The target is a CHAP domain-containing protein from Ruegeria.

Target sequence: MALQEVSKKRARGQRVWCVPYARDLSGIEIRGNAKDWWGRAQQVFERGKEPVVGAVMSFRATRGMPLGHVAVVSDILTNREVIVNHANWHRNKVSLKMGVKDVSKNNDWTLVRVESQPGRYGNPYPVNGFIYPAVDE

Starting binder: RTLRELFREFLRGARPARRTGSAAAKRAARAAFENFKRFFESKLEELRRSGSPEEAREFERRGRRILRMMERLLEVIEAQ

The two are predicted to dock like this:
């Protein structure tokens, strides 16, 4: 379980990162920095613009977030709102049930705001889309 | 590979259905889901006949996870 792995890391004084957490939680076995997941997924996993529970939301790298970010969709609330579970959005912490709001013009999830504090959505972040679990093994 | 193609068809219908509420897109997404489910159950039955219970069990677990994901998105789409 992804939370069990986080507990083991904390007991050893090790840092928690978004990529290993997303991998453990989603079962989508991609390695490397979060910013590289979108490209690496293309040949092995399905990608798309639709939020689906269990999919990985792939954030693009920015100046303030140069390695990108990944989060796992845990629920879909409305046409423009999902809940994610992810790590290291707040440094070295696991965040469960964090809201994410699609603020893109065309409702294509290319730009989102994240509920960084309870009830408060932060600055917009660019998103590539969603990486889905393997369908046919 | 056919399951993968049906999943892609589902996503293609789901996108306009979610974004615009198009009744035609909603029907297309539902149809792709029903086709996926039908094909999945057919393949599962075939695997059960192969005499590999562990393979069939794993295939079922993964496929039902995908079905639940598709169902959840359809619920959101069809409620709008």
């Amino acid at each position: 379980m992804a939370l069990q792995e986080v507990s083991k890391k904390r007991a050893r004084g090790q840092r928690v990162w978004c990529v290993p957490y997303a991998r453990d939680l989603s079962g989508i076995e991609i390695r490397g920095n979060a910013k590289d997941w979108w490209g690496r997924a293309q040949q092995v996993f399905e990608r798309g613009k639709e939020p689906v529970v269990g999919a990985v939301m792939s954030f693009r790298a920015t100046r303030g977030m140069p390695l990108g970010h990944v989060a796992v969709v845990s629920d879909i609330l409305t046409n423009r709102e999902v809940i994610v579970n992810h790590a290291n959005w707040h440094r070295n912490k696991v965040s469960l049930k964090m809201g994410v709001k699609d603020v893109s013009k065309n409702n294509d999830w290319t730009l989102v705001r994240v509920e960084s504090q309870p009830g408060r959505y932060g600055n917009p972040y660019p998103v590539n889309g969603f990486i889905y679990p393997a369908v046919d093994e | 590979r056919t399951l993968r193609e049906l999943f892609r068809e589902f996503l293609r219908g789901a996108r306009p259905a979610r974004r615009t509420g198009s009744a035609a897109a909603k029907r297309a997404a539902r149809a792709a889901f029903e086709n996926f489910k039908r094909f999945f159950e057919s393949k599962l039955e075939e695997l059960r006949r192969s005499g590999s219970p562990e393979e069939a069990r794993e295939f079922e677990r993964r496929g039902r996870r995908i079905l639940r994901m598709m169902e959840r998105l359809l619920e959101v789409i069809e409620a709008q």

All structures and outcomes here come from computation, and no affinity has been measured.

In the starting binder, our current lead, R4 lies against target E46, while R18 salt-bridges target E50 and hydrogen-bonds to N79 and N107. Do R4V and R18E improve predicted affinity?

Prediction: No, affinity drops, and the mutant has no reliable pose. Glutamate probably repels target E50, though R4V may contribute.

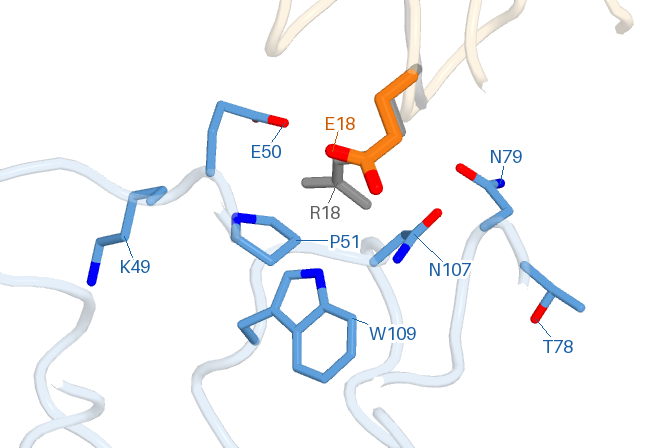
R18E overlaid on the lead's pose near target E50, N79 and N107, with the old side chain gray, the new orange and the target blue. Here and below, any dashes link polar atoms that lie close in one sampled model; the text goes by what most predictions agree on, which may be fewer bonds.

Binder F7 touches target E46, Y132 and V135; L11 touches Y132; M69 touches V52, V53 and P133. Is predicted binding diminished by F7I, L11V and M69A?

Prediction: Yes, diminished, with no convincing placement. Shrinking three hydrophobic side chains together may leave too little packing.

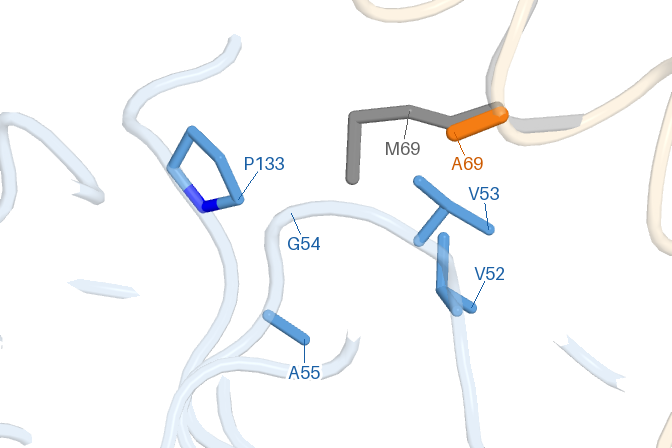
M69A overlaid on the lead's pose beside target V52, V53 and P133.

Binder K43 (helix 2) and E55 (helix 3) make no lasting target contact. Do K43P and E55R enhance predicted binding?

Prediction: Yes, greatly, and this mutant becomes the current lead. Neither new residue holds a contact, but binder L11, R62 and R65 gain packing on target E50, D136 and P133, respectively. Added positive charge may suit this acidic surface.

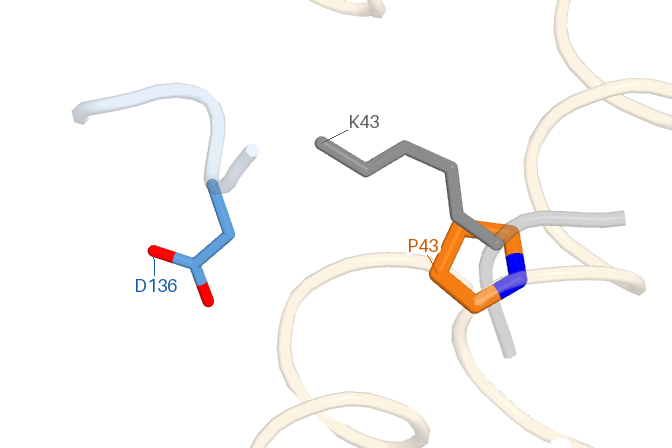
K43P with target D136.

Binder R8 salt-bridges target E46, and R65 touches P133 and hydrogen-bonds to the S26 backbone. Do R8N and R65T improve predicted affinity?

Prediction: No, affinity drops sharply. N8 offers target E46 only a hydrogen bond, and T65 loses contact. Lost charge pairing and shorter reach are both plausible causes.

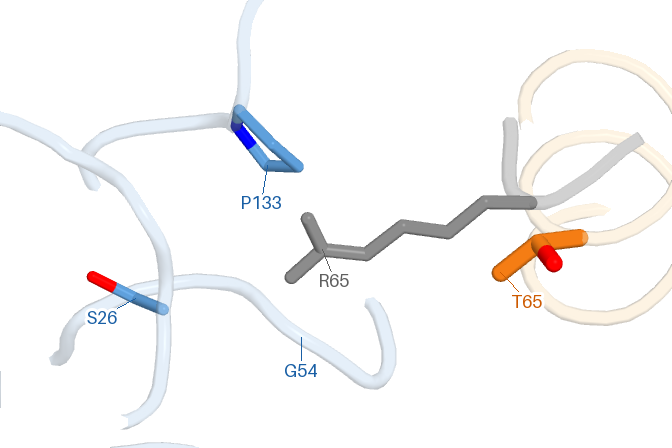
R65T near target S26 and P133.

Binder F39 has no regular target partner, while R62 salt-bridges target D136. Is predicted binding diminished by F39H and R62K?

Prediction: No, it is essentially undiminished, and the lead stays. Neither new residue keeps a contact, so that salt bridge seems dispensable.

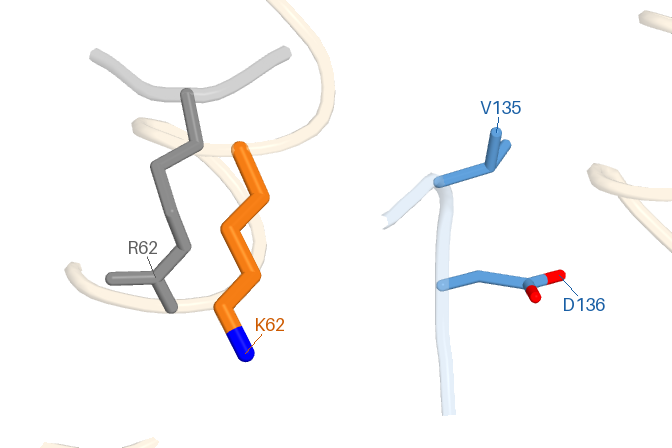
R62K near target V135 and D136.

Binder L3 grazes target V135, D136 and E137, and R65 reaches S26 and P133. Do L3D and R65L enhance predicted binding?

Prediction: No, binding is about the same. D3 makes no lasting contact, while L65 rests on target P133 and A134. Position 65 apparently needs no charge if it can still pack.

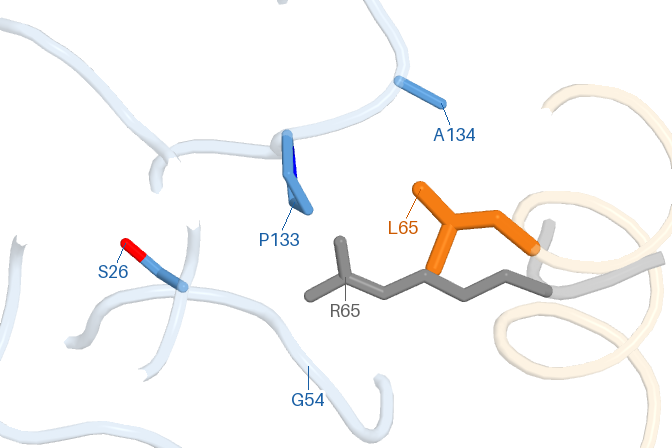
R65L beside target S26, P133 and A134.

Binder L11 touches target E50 and Y132, and R18 engages E50, P51, N79 and N107. Do L11Q and R18M improve predicted affinity?

Prediction: No, affinity drops steeply, and the pose becomes uncertain. Methionine cannot reproduce arginine's polar network, and glutamine may suit the target's Y132 ring poorly.

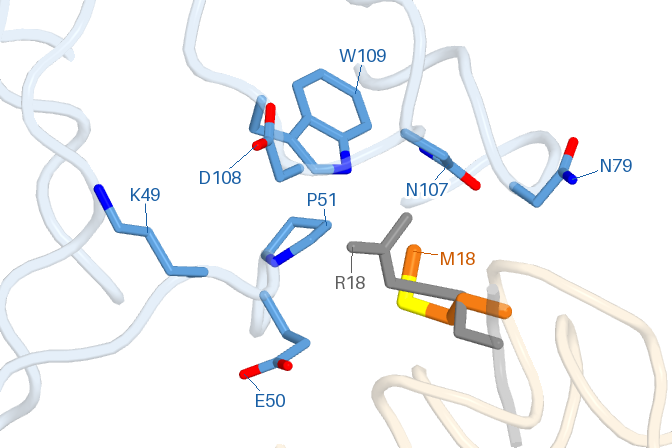
R18M near target E50, P51, N79 and N107.

On helix 3, binder M69 covers target V52, V53 and P133, while R72 salt-bridges D75 and hydrogen-bonds to the I76 backbone. Is predicted binding diminished by M69D and R72Y?

Prediction: Yes, greatly diminished, with no dependable pose. Aspartate would put charge against a hydrophobic patch, and tyrosine cannot form the salt bridge; either could be responsible.

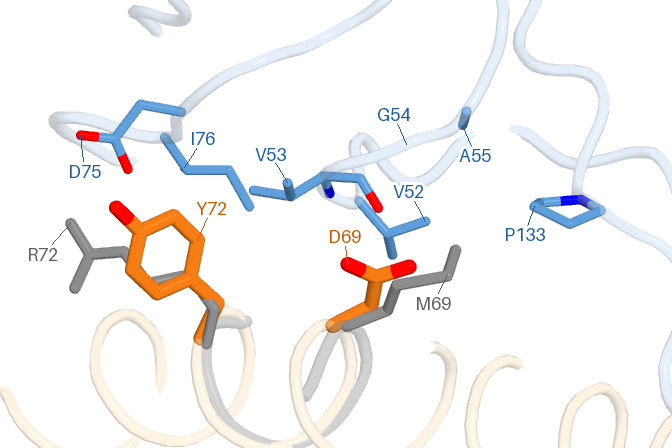
M69D and R72Y overlaid on the lead's pose near target V52, V53, D75 and P133.

Binder F7 touches target Y132 and V135, R19 hydrogen-bonds to the N106 backbone, and F36 touches V135. Do F7M, R19Q and F36Y enhance predicted binding?

Prediction: No, they reduce it considerably. M7 only brushes target E46, Q19 brushes N106 and N107, and Y36 brushes V135. Loosening three contacts probably outweighs new helix 3 packing on target A134 and V135.

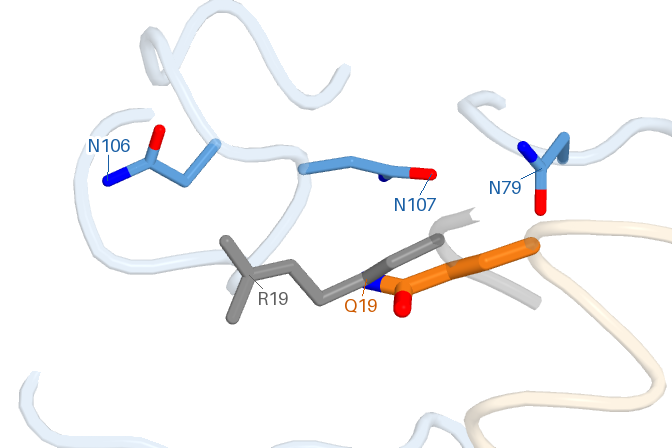
R19Q near target N79, N106 and N107.

Binder R18 links target E50, N79 and N107, and L73 sits against V52 and I76. Do R18W and L73I improve predicted affinity?

Prediction: No, affinity drops heavily, and no credible pose emerges. Bulky, uncharged tryptophan probably disrupts the polar network, although isoleucine's branching may also matter.

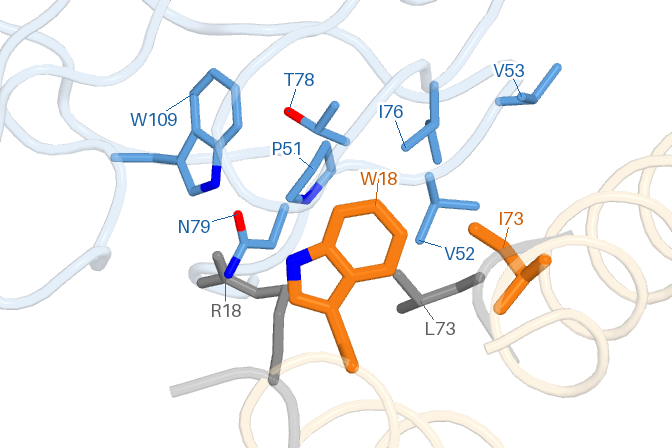
R18W and L73I near target P51, V52, I76 and N79.

Binder A14 grazes target E50, I66 touches V135, and L73 touches V52 and I76. Is predicted binding diminished by A14W, I66L and L73M?

Prediction: No, it is roughly undiminished, and the lead stands. The pose shifts: W14 meets target E50, L66 adds P133, and M73 keeps only V52. Binder R4 trades acidic partners for the target's Q42 and Q43 backbone, so gains and losses may cancel.

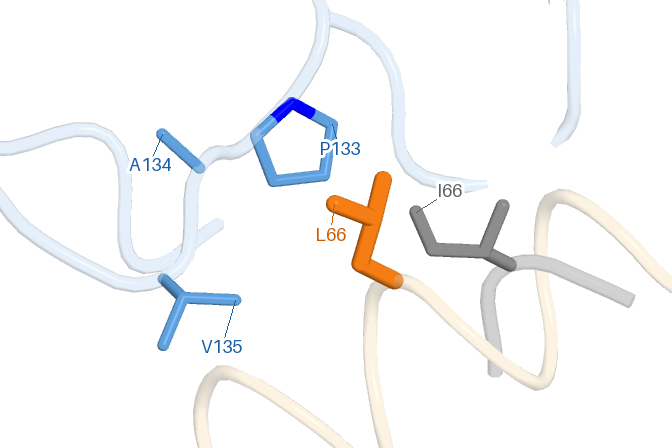
I66L beside target P133, A134 and V135.

Binder F7 rests on target Y132 and V135, and M69 on V52, V53 and P133. Do F7L and M69G enhance predicted binding?

Prediction: Yes, greatly, making this the current lead. L7 contacts target E46 and Y132, G69 hardly reaches V52 and V53, and binder L3 and L47 gain packing on target V135 and E137. Less bulk may let the helices settle differently, but the contacts do not explain why the earlier mutant with I7, V11 and A69 fared so differently.

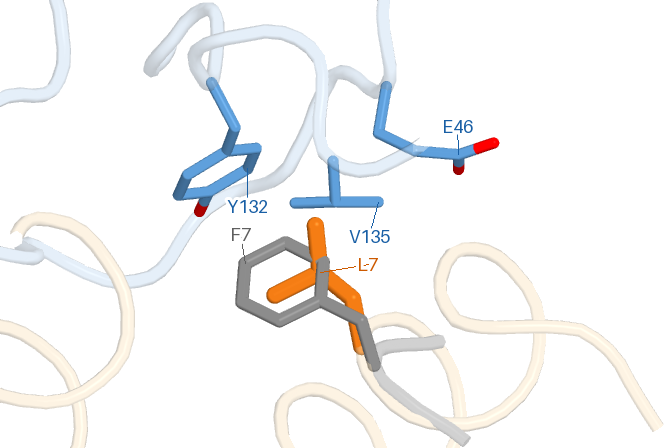
F7L beside target E46, Y132 and V135.

Binder P43 and R64 have no persistent target contacts, while I66 touches target P133 and V135. Do P43K, R64Y and I66M improve predicted affinity?

Prediction: Yes, affinity improves, and this becomes the current lead. K43 and Y64 hold no contacts, M66 keeps both partners, and binder L3 and R4 gain hydrogen bonds to target D136 and F45. Flexible methionine may fit better, or removing proline may steady helix 2. Evidently this design does not need P43.

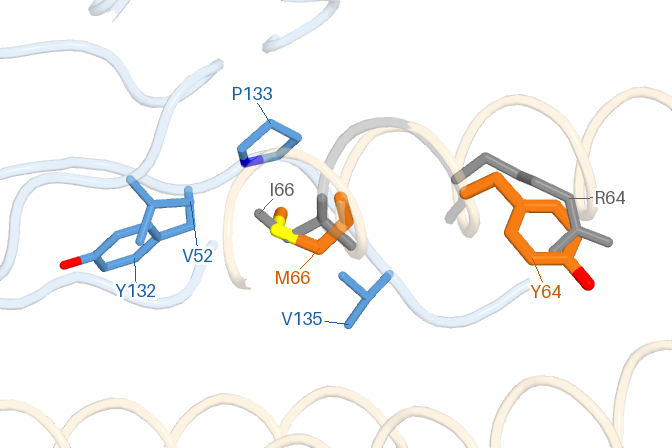
I66M and R64Y with target V52, Y132, P133 and V135.

Binder P16 has no stable target contact, and F59 lies against target D136 and E137. Is predicted binding diminished by P16A and F59L?

Prediction: No, it is largely undiminished, and the lead is kept. A16 holds no contact, and L59 retains target D136. Binder R15 gains backbone bonds to target N106 and N107, perhaps offsetting bonds lost by binder L3 and R4.

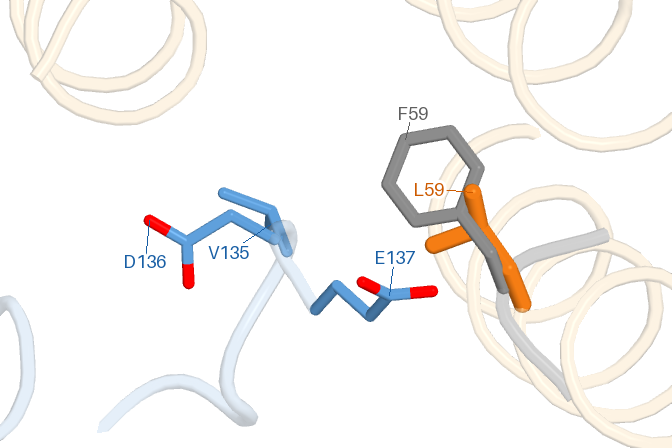
F59L beside target V135, D136 and E137.

Binder F59 touches target D136 and E137, M66 touches P133 and V135, and Q80 hydrogen-bonds to N79. Do F59Q, M66E and Q80D enhance predicted binding?

Prediction: No, they reduce it. Q59 keeps only target D136, E66 stays against P133 and V135, and D80 loses contact. Binder R55 also loses a salt bridge to target E137. Carboxylates probably suit neither the hydrophobic patch nor the acidic surroundings.

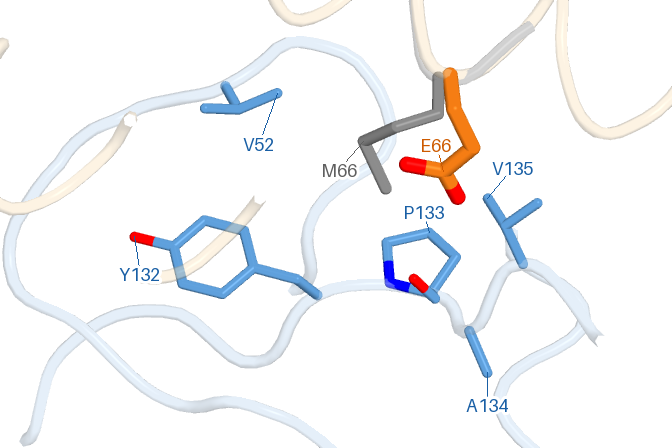
M66E near target V52, Y132, P133 and V135.

Binder L11 touches target E50 and Y132, R18 engages E50, P51, N79 and N107, and V76 touches I76 and T78. Do L11A, R18N and V76S improve predicted affinity?

Prediction: No, affinity drops. A11 keeps only target Y132, N18 still hydrogen-bonds to N79 and N107, and S76 trades I76 packing for bonds to N79. These polar contacts seem not to repay the lost E50 salt bridge and packing.

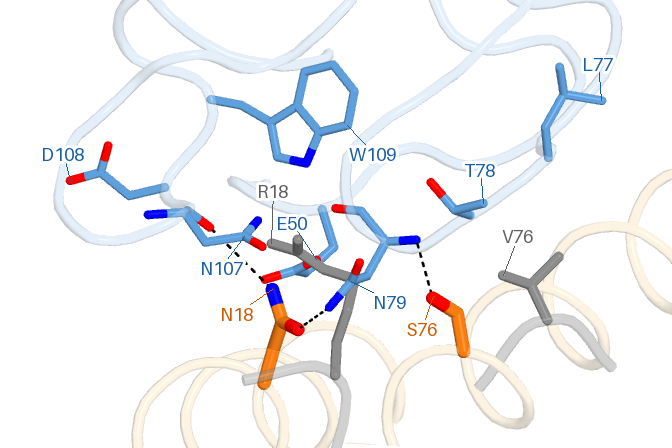
R18N and V76S near target E50, T78, N79 and N107.

The best design overall is the current lead, carrying F7L, E55R, R64Y, I66M and M69G. It has a confidently modelled interface and is predicted to bind far better than the start.

Final binder: RTLRELLREFLRGARPARRTGSAAAKRAARAAFENFKRFFESKLEELRRSGSPERAREFERRGYRMLRGMERLLEVIEAQ

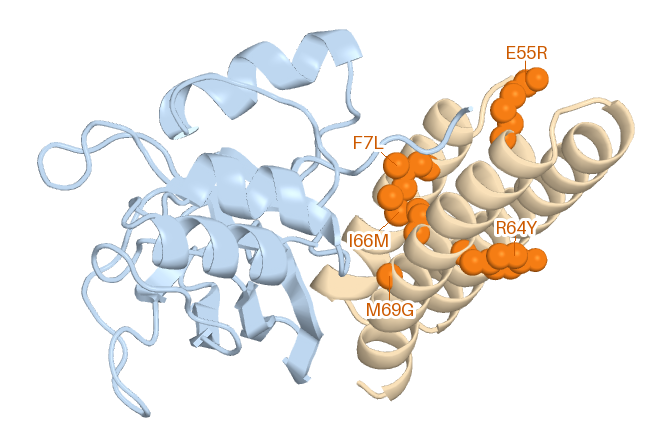
The final complex, with the target pale blue, the binder pale orange and side chains that differ from the start as orange spheres.

What does this target want from a binder?

The predictions favor arginines facing its acidic residues: binder R4 and R8 at target E46, R18 at E50, R55 at E137 and R72 at D75. Binder R18 also bonds to target N79 and N107, and every mutant replacing it fares worse.

They also favor hydrophobic packing: binder L7 and L11 on target Y132; L3, F36 and M66 on V135; and L73 and V76 on I76. Binder position 69 can be as small as glycine alongside L7, and positions 59, 62 and 65 tolerate some substitution.

The predictions argue against acidic side chains at binder positions 18, 66 and 69, and against giving up the arginines at 8, 18 and 72. Because every mutant combines edits, each single-position preference remains an inference.